Interviewer: The target is a bacterial nucleotidyltransferase: MATSLDRDKEAVLRALRPYLEGTGTRLFLFGSFARGEGRQASDLDLALLSPVPLKDLMPLLREALEEAPVVRRVDLVDLAEAEPAFRERVLREGVLWAEF

The starting antibody Fv, with its heavy chain (HC) and light chain (LC) each numbered sequentially, is: VH: EVKLQESGAELVKPGASVKLSCKASGYDFTYYYMDWVKQRPGQGLEWIGNIIAFFNETNYNEKFKNKATLTVDTSSSTAYMQLSSLTSDDSAVYYCARISIRMTDFGPDEDNFWGQGTSVTVSS VL: DIVMTQSQKFMSTSVGDRVSITCKASQNIDKRLSWYQQKPGKSPKPLIYWISKRFTGVPDRFTGSRSGTDFTLTISNVQSEDLADYFCEQHEQFRLTFGAGTKLELK

The two are predicted to dock like this:
């Protein structure tokens, strides 16, 4: 039986794939769930690492995630726009969920 | 299998420069930080800095900012560290490493790999 | 910089003993603490991450714990292959810092 986090992962991937397929974008889980500290009320923290610019696409991706059947509030970050220290933390601690 | 293969031992004179290499295989080198670490004989480890090709980003420990220069060649998946103005204090083993500390509730994803080390000896 | 202090430079032990190696952080590092083993002429081998999680292949006789900013690596039922240097590492800041190490020796 898949966990609720596994179901959320599948819903996230289904929501994002129409926009990201073939771009080479990588999706990482970070934050409390990546540290093994996630709780039922915890946000689902996601980050994108993309060889293509995502700036204009990010609002569409966030909207797609808001409409997805995910039980948790989803936070989506574009690592290209993040501070270097935050990027490093995500890339050292994050769990790779997918490559589009 | 992830592998970091470092260049061979160096015997150099004070004041010279040396360029060490670290060839990565078994993963996509571009997307991960490569750390460099110094270890003097009988002493602990010092973080020198890291580099990630994807963002063309280099970060240095302030202590080493004027000593070490980190570069990458993505076509050969090789990281380089040049050490300049060598003194006896630079005699050490130098490691490249991919240091990740991942929690994997979805299975193991342990990304903590070290090269074999390059010995640099500075002697007059 | 975050200073990682290992107050014991050497510890003597016998096969079958239980030993504890300590490491103190100069400030709160959350759970961002790793332990490494290093044998002469070899690169560091990662043992423990996130205070208490073992890397793949590390025997369950190696355990990690924390009390505030004091961290402990415990080796139960010491084996001869466990004789090595042990050091902690923090990654709360991206400027990684390491303890000076504790050398475990057989009597």
């Amino acid at each position: 039986m898949a966990t609720s986090l596994d179901r959320d992962k599948e819903a996230v991937l289904r929501a994002l794939r129409p926009y990201l397929e073939g771009t080479g974008t990588r999706l990482f889980l970070f934050g409390s769930f990546a540290r093994g500290e996630g709780r039922q009320a915890s946000d689902l923290d996601l980050a994108l690492l993309s060889p293509v610019p995502l700036k204009d696409l990010m609002p569409l991706l966030r909207e797609a995630l808001e409409e997805a059947p995910v039980v948790r509030r989803v936070d989506l970050v574009d690592l290209a726009e993040a501070e270097p220290a935050f990027r490093e933390r995500v890339l050292r601690e994050g769990v790779l969920w997918a490559e589009f | 299998e992830v592998k970091l293969q470092e260049s061979g031992a160096e015997l150099v004179k004070p004041g010279a420069s040396v360029k060490l290499s670290c060839k990565a295989s078994g993963y996509d080198f571009t997307y991960y930080y490569m750390d460099w670490v110094k270890q003097r004989p009988g002493q602990g480890l010092e973080w020198i800095g890291n580099i990630i090709a994807f963002f063309n980003e280099t970060n240095y420990n302030e202590k080493f900012k004027n000593k070490a220069t980190l570069t990458v060649d993505t076509s050969s998946s090789t990281a380089y560290m040049q050490l300049s103005s060598l003194t006896s204090d630079d005699s050490a083993v130098y490691y490249c490493a991919r240091i990740s500390i991942r929690m994997t509730d979805f299975g193991p994803d342990e990304d903590n790999f070290w090269g074999q080390g390059t010995s640099v000896t500075v002697s007059s | 910089d975050i200073v990682m202090t290992q107050s014991q430079k050497f510890m003597s032990t016998s096969v079958g003993d239980r030993v504890s190696i300590t490491c103190k952080a100069s400030q709160n590092i959350d759970k961002r603490l790793s332990w490494y083993q290093q044998k002469p002429g070899k690169s560091p081998k990662p043992l423990i991450y996130w205070i208490s999680k073992r890397f793949t292949g590390v025997p369950d006789r190696f355990t990690g714990s924390r009390s505030g900013t004091d961290f402990t690596l415990t080796i139960s039922n010491v084996q001869s292959e466990d004789l090595a240097d042990y050091f902690c590492e923090q990654h709360e800041q991206f400027r990684l810092t390491f303890g000076a190490g504790t050398k475990l020796e057989l009597k």

Designer: All structures and effects on binding here are computed predictions, not measurements.

Interviewer: What happens with HC Asn50 to Arg, HC Arg102 to Gly and LC Lys31 to Arg?

Designer: HC Asn50 hydrogen-bonds to target Glu88, HC Arg102 to the backbone of target Leu91 and Gly94, and LC Lys31 pairs with target Glu37. The variant scores far below the parent. No reliable binding mode emerges, so the cause is unclear.

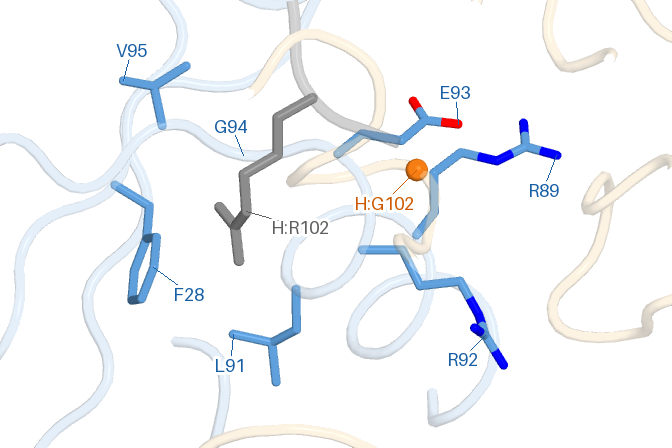
HC Arg102 to Gly, overlaid on the parent's pose near target Leu91 to Gly94, with the old side chain gray, the new orange and the target blue. Throughout, dashed lines are the polar contacts of just the one model drawn; the text goes by what most predictions agree on, which may be fewer bonds.

Interviewer: And HC Arg102 to Gly with LC Phe94 to Asp?

Designer: LC Phe94 rests against target Ala85 and Glu88, while HC Arg102 makes those backbone bonds. The pair is predicted to be harmful. The antibody binds differently, with LC Asp94 salt-bridging target Arg92 and HC Gly102 making no lasting contact. Removing two large side chains may destabilize this parent's pose.

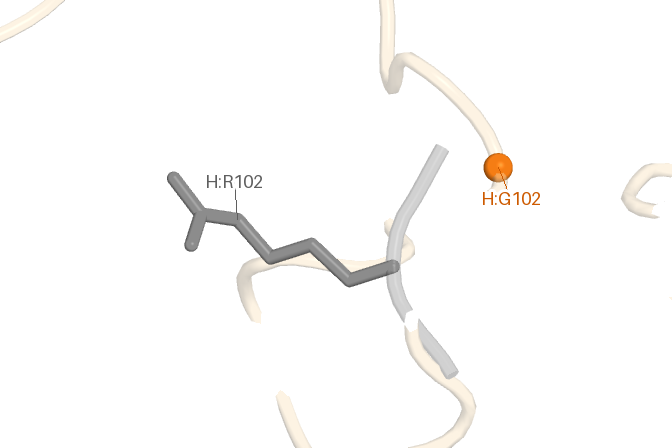
HC Arg102 to Gly, with the parent overlaid on the new pose and no target residue close enough to show.

Interviewer: What about HC Tyr31 to Leu and HC Ile101 to Val?

Designer: HC Tyr31 lies against target Arg26 and Leu49, and HC Ile101 bonds backbone to backbone with target Arg92. The step is predicted to be harmless, though no gain. These contacts all survive, suggesting that neither needs the original side chain.

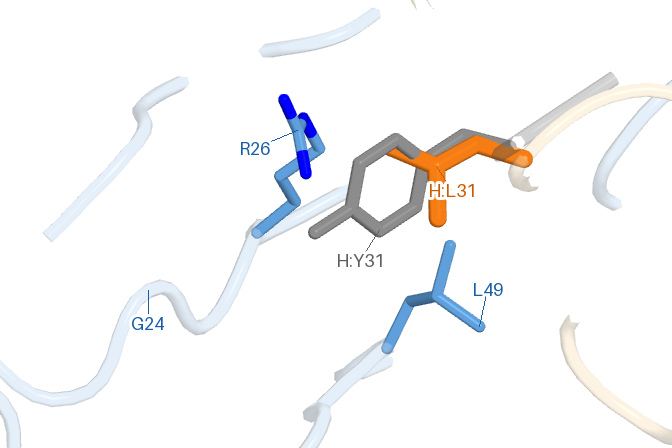
HC Tyr31 to Leu beside target Gly24, Arg26 and Leu49.

Interviewer: Next come HC Tyr32 to Val and HC Phe106 to Leu.

Designer: The old rings only graze target Arg26 and Asp6, respectively. This scores about level with the parent. Neither replacement keeps a stable contact, but there was probably little to lose.

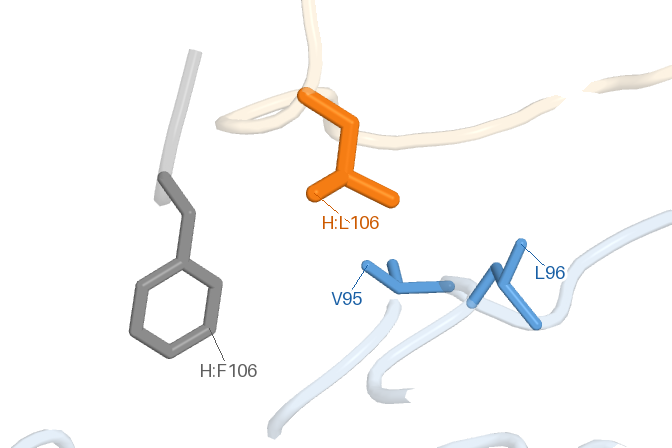
HC Phe106 to Leu near target Val95 and Leu96, with the parent overlaid on the new pose.

Interviewer: How do HC Asp35 to Glu and LC Trp50 to Tyr fare?

Designer: HC Asp35 salt-bridges target Arg92 but sits near the like-charged target Glu88. LC Trp50 covers target Arg35 and Glu93. Together the mutations are expected to reduce affinity. HC Glu35 keeps both attraction and repulsion, while LC Tyr50 loses Glu93. Either the longer acid or the smaller ring could be responsible.

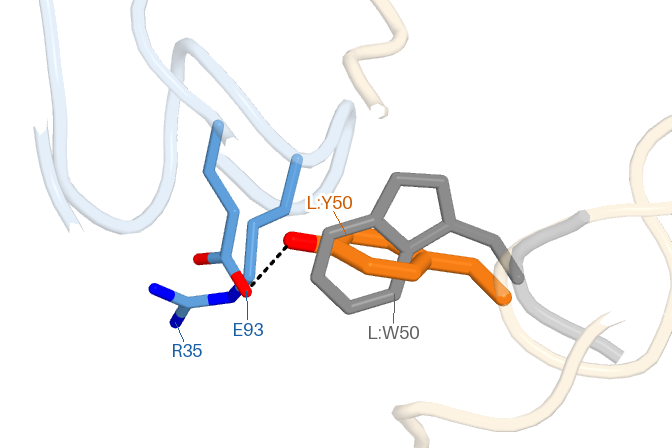
LC Trp50 to Tyr beside target Arg35 and Glu93.

Interviewer: What of HC Asp109 to Glu with LC Phe94 to Tyr?

Designer: HC Asp109 brushes target Leu96, and LC Phe94 meets target Ala85 and Glu88. The result scores below the parent. HC Glu109 has no firm contact, LC Tyr94 keeps only Ala85, and the pose shifts, costing HC Arg102 its hold on target Leu91 and Glu93. The added hydroxyl may fit poorly, but it is not tested alone.

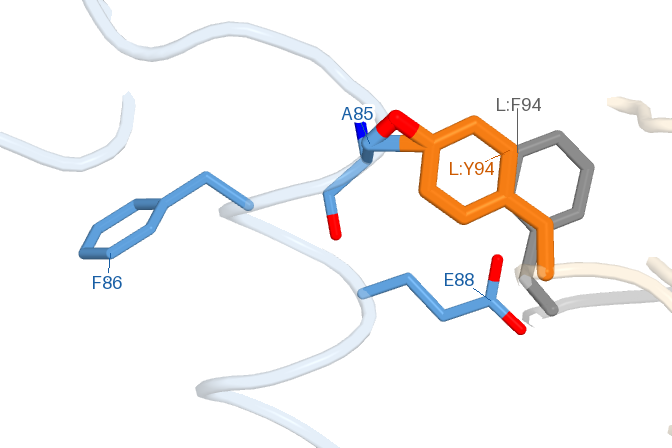
LC Phe94 to Tyr beside target Ala85, Phe86 and Glu88.

Interviewer: And HC Tyr33 to Phe plus LC Arg32 to Met?

Designer: HC Tyr33 presses on target Glu88 and Leu91. LC Arg32 salt-bridges target Glu93, though close to the positive target Arg35 and Arg89. The prediction is that this is harmful. HC Phe33 keeps its packing, whereas LC Met32 touches only Arg35, and LC Trp50 loses Glu93 too. Despite new contacts elsewhere, the weaker grip on Glu93 is a plausible cause.

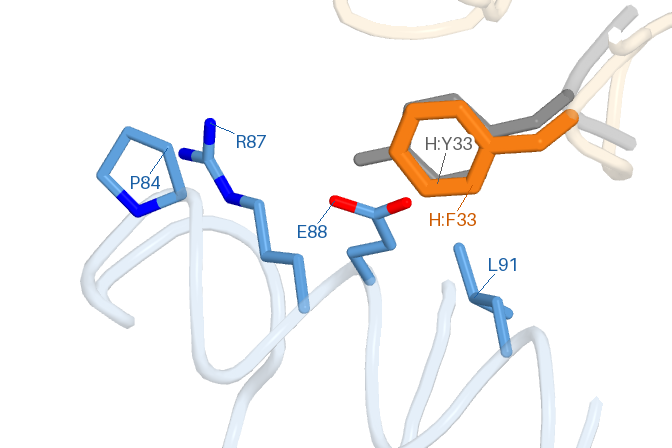
HC Tyr33 to Phe beside target Arg87, Glu88 and Leu91.

Interviewer: What follows from LC His91 to Tyr and LC Phe94 to Arg?

Designer: LC His91 skims target Arg89 and Glu93, and LC Phe94 sits on target Ala85 and Glu88. This scores far below the parent. With no trustworthy pose, crowding or added positive charge near the target's arginines is only a guess.

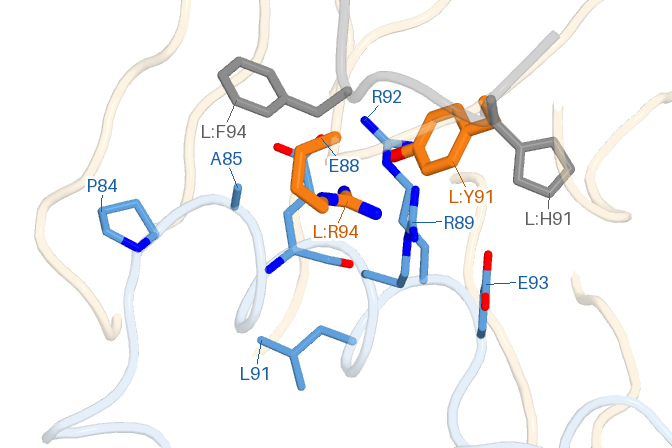
LC His91 to Tyr and LC Phe94 to Arg, overlaid on the parent's pose along target Pro84 to Glu93.

Interviewer: Take HC Tyr31 to Phe, HC Ser100 to Gln and HC Ile101 to Ser.

Designer: HC Tyr31 contacts target Arg26 and Leu49, HC Ser100 lightly touches target Leu91 and Arg92, and HC Ile101 bonds to the Arg92 backbone. Affinity is expected to stay about the same. HC Phe31 and HC Ser101 preserve those contacts. HC Gln100 bonds to the Leu91 backbone and leans on Arg92, but HC Arg102 loses its own Leu91 bond and some packing goes elsewhere, so the changes may cancel.

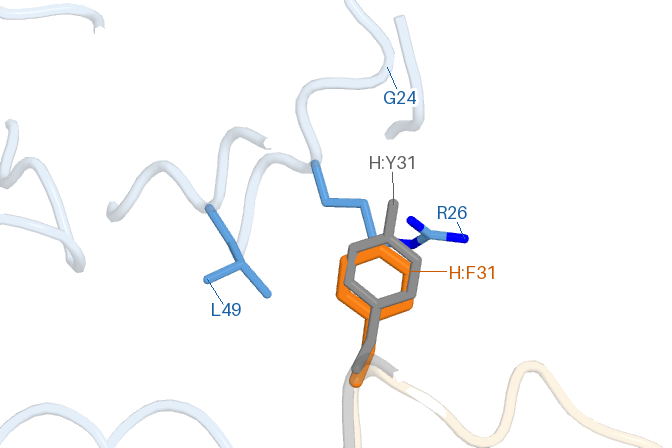
HC Tyr31 to Phe beside target Gly24, Arg26 and Leu49.

Interviewer: How about HC Tyr33 to Leu and HC Asp105 to Glu?

Designer: HC Tyr33 lies on target Glu88 and Leu91, while HC Asp105 has no consistent partner. The pair is predicted to be helpful and becomes the parent. HC Leu33 keeps both contacts and adds target Arg92. HC Ile52 reaches Leu91, LC His91 packs against Arg92 and target Glu93, and HC Asp35 no longer sits close to Glu88. The compact leucine may let this helix settle in better. HC Glu105 still has no partner, though its contribution cannot be excluded.

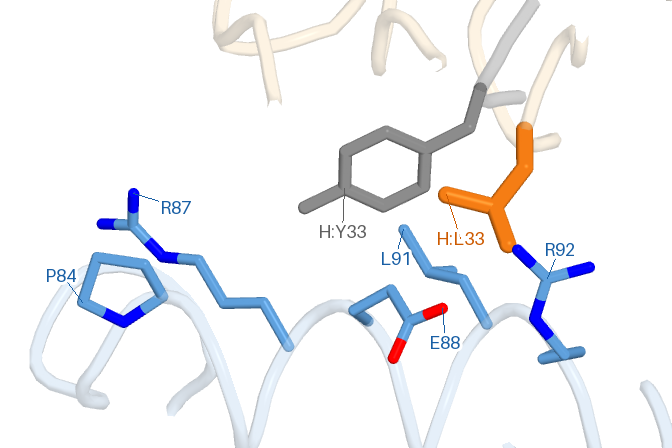
HC Tyr33 to Leu beside target Glu88, Leu91 and Arg92.

Interviewer: On that parent, what do HC Arg102 to Gly and LC Trp50 to Tyr do?

Designer: HC Arg102 now holds only target Gly94, and LC Trp50 spans target Arg35 and Glu93. The variant scores above the parent and replaces it. HC Gly102 sits lightly against target Ala34 and Arg92 to Val95, LC Tyr50 keeps only Arg35, and HC Ile52 gains target Arg87. Several other contacts vanish, so contacts alone do not explain the gain. Both mutations appeared in earlier losing steps, so their partners or the new parent probably matter.

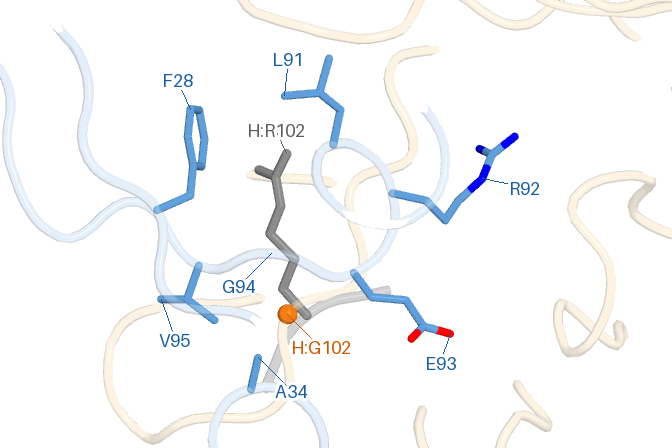
HC Arg102 to Gly near target Ala34 and Leu91 to Val95.

Interviewer: What about HC Phe55 to Glu with LC Leu96 to Tyr?

Designer: HC Phe55 nestles among target Leu49, Leu79, Ala80 and Arg87, and LC Leu96 supports target Arg92. These mutations are expected to reduce affinity sharply. No dependable pose results. A charge in that largely hydrophobic patch could be costly, as could extra bulk against Arg92.

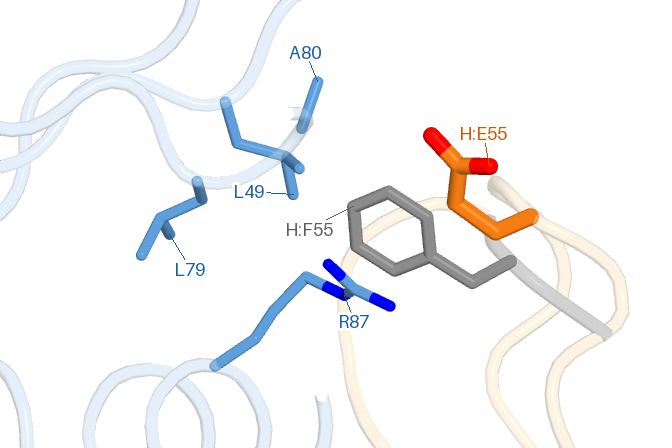
HC Phe55 to Glu among target Leu49, Leu79, Ala80 and Arg87.

Interviewer: And HC Phe54 to Arg with LC Arg32 to Leu?

Designer: HC Phe54 covers target Leu49, Ser50 and Pro51, and LC Arg32 pairs with target Glu93. The step scores below the parent. HC Arg54 loses Ser50, neighboring HC Phe55 loses target Leu79, and LC Leu32 makes no lasting contact. As with methionine, the salt bridge goes, though poorer hydrophobic packing could matter as much.

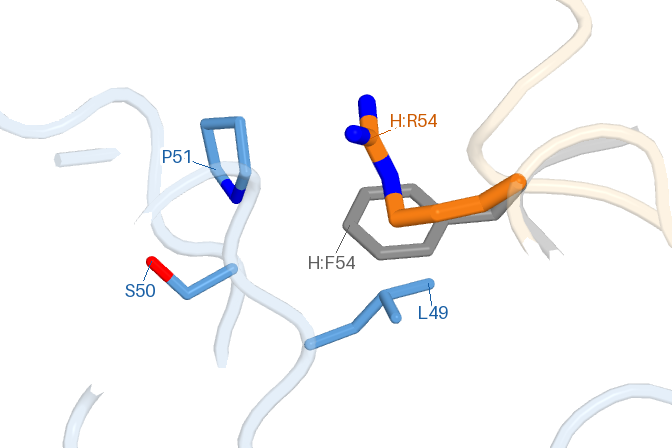
HC Phe54 to Arg beside target Leu49, Ser50 and Pro51.

Interviewer: What comes of HC Phe106 to Ser and LC Glu92 to Tyr?

Designer: In this parent HC Phe106 packs against target Lys9, and LC Glu92 just reaches target Arg89. The combination is predicted to be harmful. HC Ser106 loses the contact, while LC Tyr92 bonds to Arg89 through a backbone hydrogen bond. That may not make up for the missing ring or the loss of an acid near arginine.

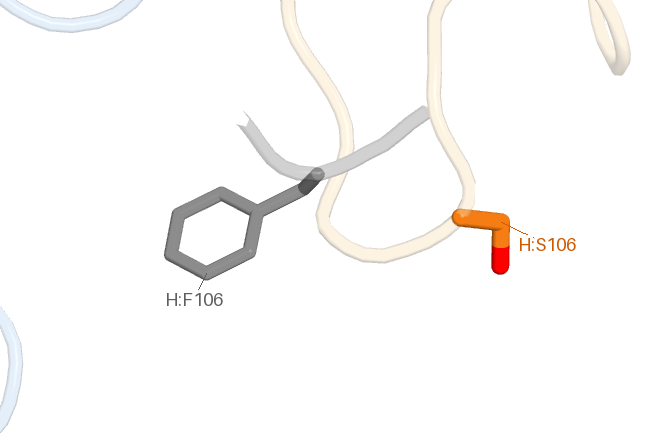
HC Phe106 to Ser, with the parent overlaid on the new pose and no target residue near enough to show.

Interviewer: And HC Thr104 to Ser, LC Tyr50 to Trp and LC Phe94 to Asp?

Designer: The old residues rest on target Ala34, Arg35 and Glu88, respectively. The trio is expected to enhance affinity and is carried forward. LC Trp50 regains target Glu93, while LC His91 hydrogen-bonds to Glu93 and packs on target Arg92. HC Ser104 only grazes target Val95, and LC Asp94 hardly meets Glu88. A firmer hold on Glu93 is a likely reason, though no mutation is isolated.

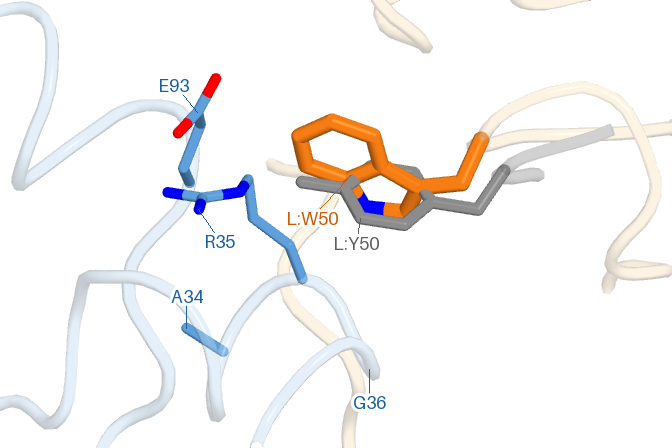
LC Tyr50 to Trp beside target Arg35 and Glu93.

Interviewer: Which design comes out best overall?

Designer: That one, which scores far above the start with a confidently predicted interface. It carries HC Leu33, Gly102, Ser104 and Glu105, plus LC Asp94. Its sequence is: VH: EVKLQESGAELVKPGASVKLSCKASGYDFTYYLMDWVKQRPGQGLEWIGNIIAFFNETNYNEKFKNKATLTVDTSSSTAYMQLSSLTSDDSAVYYCARISIGMSEFGPDEDNFWGQGTSVTVSS VL: DIVMTQSQKFMSTSVGDRVSITCKASQNIDKRLSWYQQKPGKSPKPLIYWISKRFTGVPDRFTGSRSGTDFTLTISNVQSEDLADYFCEQHEQDRLTFGAGTKLELK

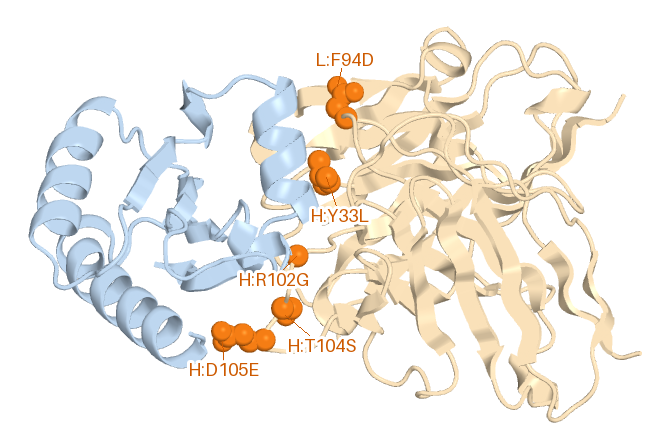
The final complex, with the target pale blue, the binder pale orange and side chains that differ from the start as orange spheres.

Interviewer: So what does this target want from a binder?

Designer: The predictions favor a close fit around the target helix from Arg87 to Glu93. Target Arg92 is central, taking a salt bridge from HC Asp35, backbone bonds from HC Ile99 and Ile101, and packing from compact hydrophobic HC Leu33 and LC Leu96. Target Glu93 suits positive LC Arg32, a hydrogen bond from LC His91 and the broad ring of LC Trp50.

Aromatic HC Phe54 and Phe55 cover the patch around target Leu49, and HC Met103 lies along target Ala34 to Gly36. HC Glu57 and LC Lys31 supply opposite charges for target Arg87 and Glu37. HC positions 31 and 101 appear tolerant.

The predictions argue against charges at HC 54 and 55, neutral replacements at LC 32, and larger side chains at LC 91, 94 and 96, although each was tried only alongside other mutations. Context counts too: HC Gly102 with LC Asp94 scores below the starting design, yet both belong to the best one.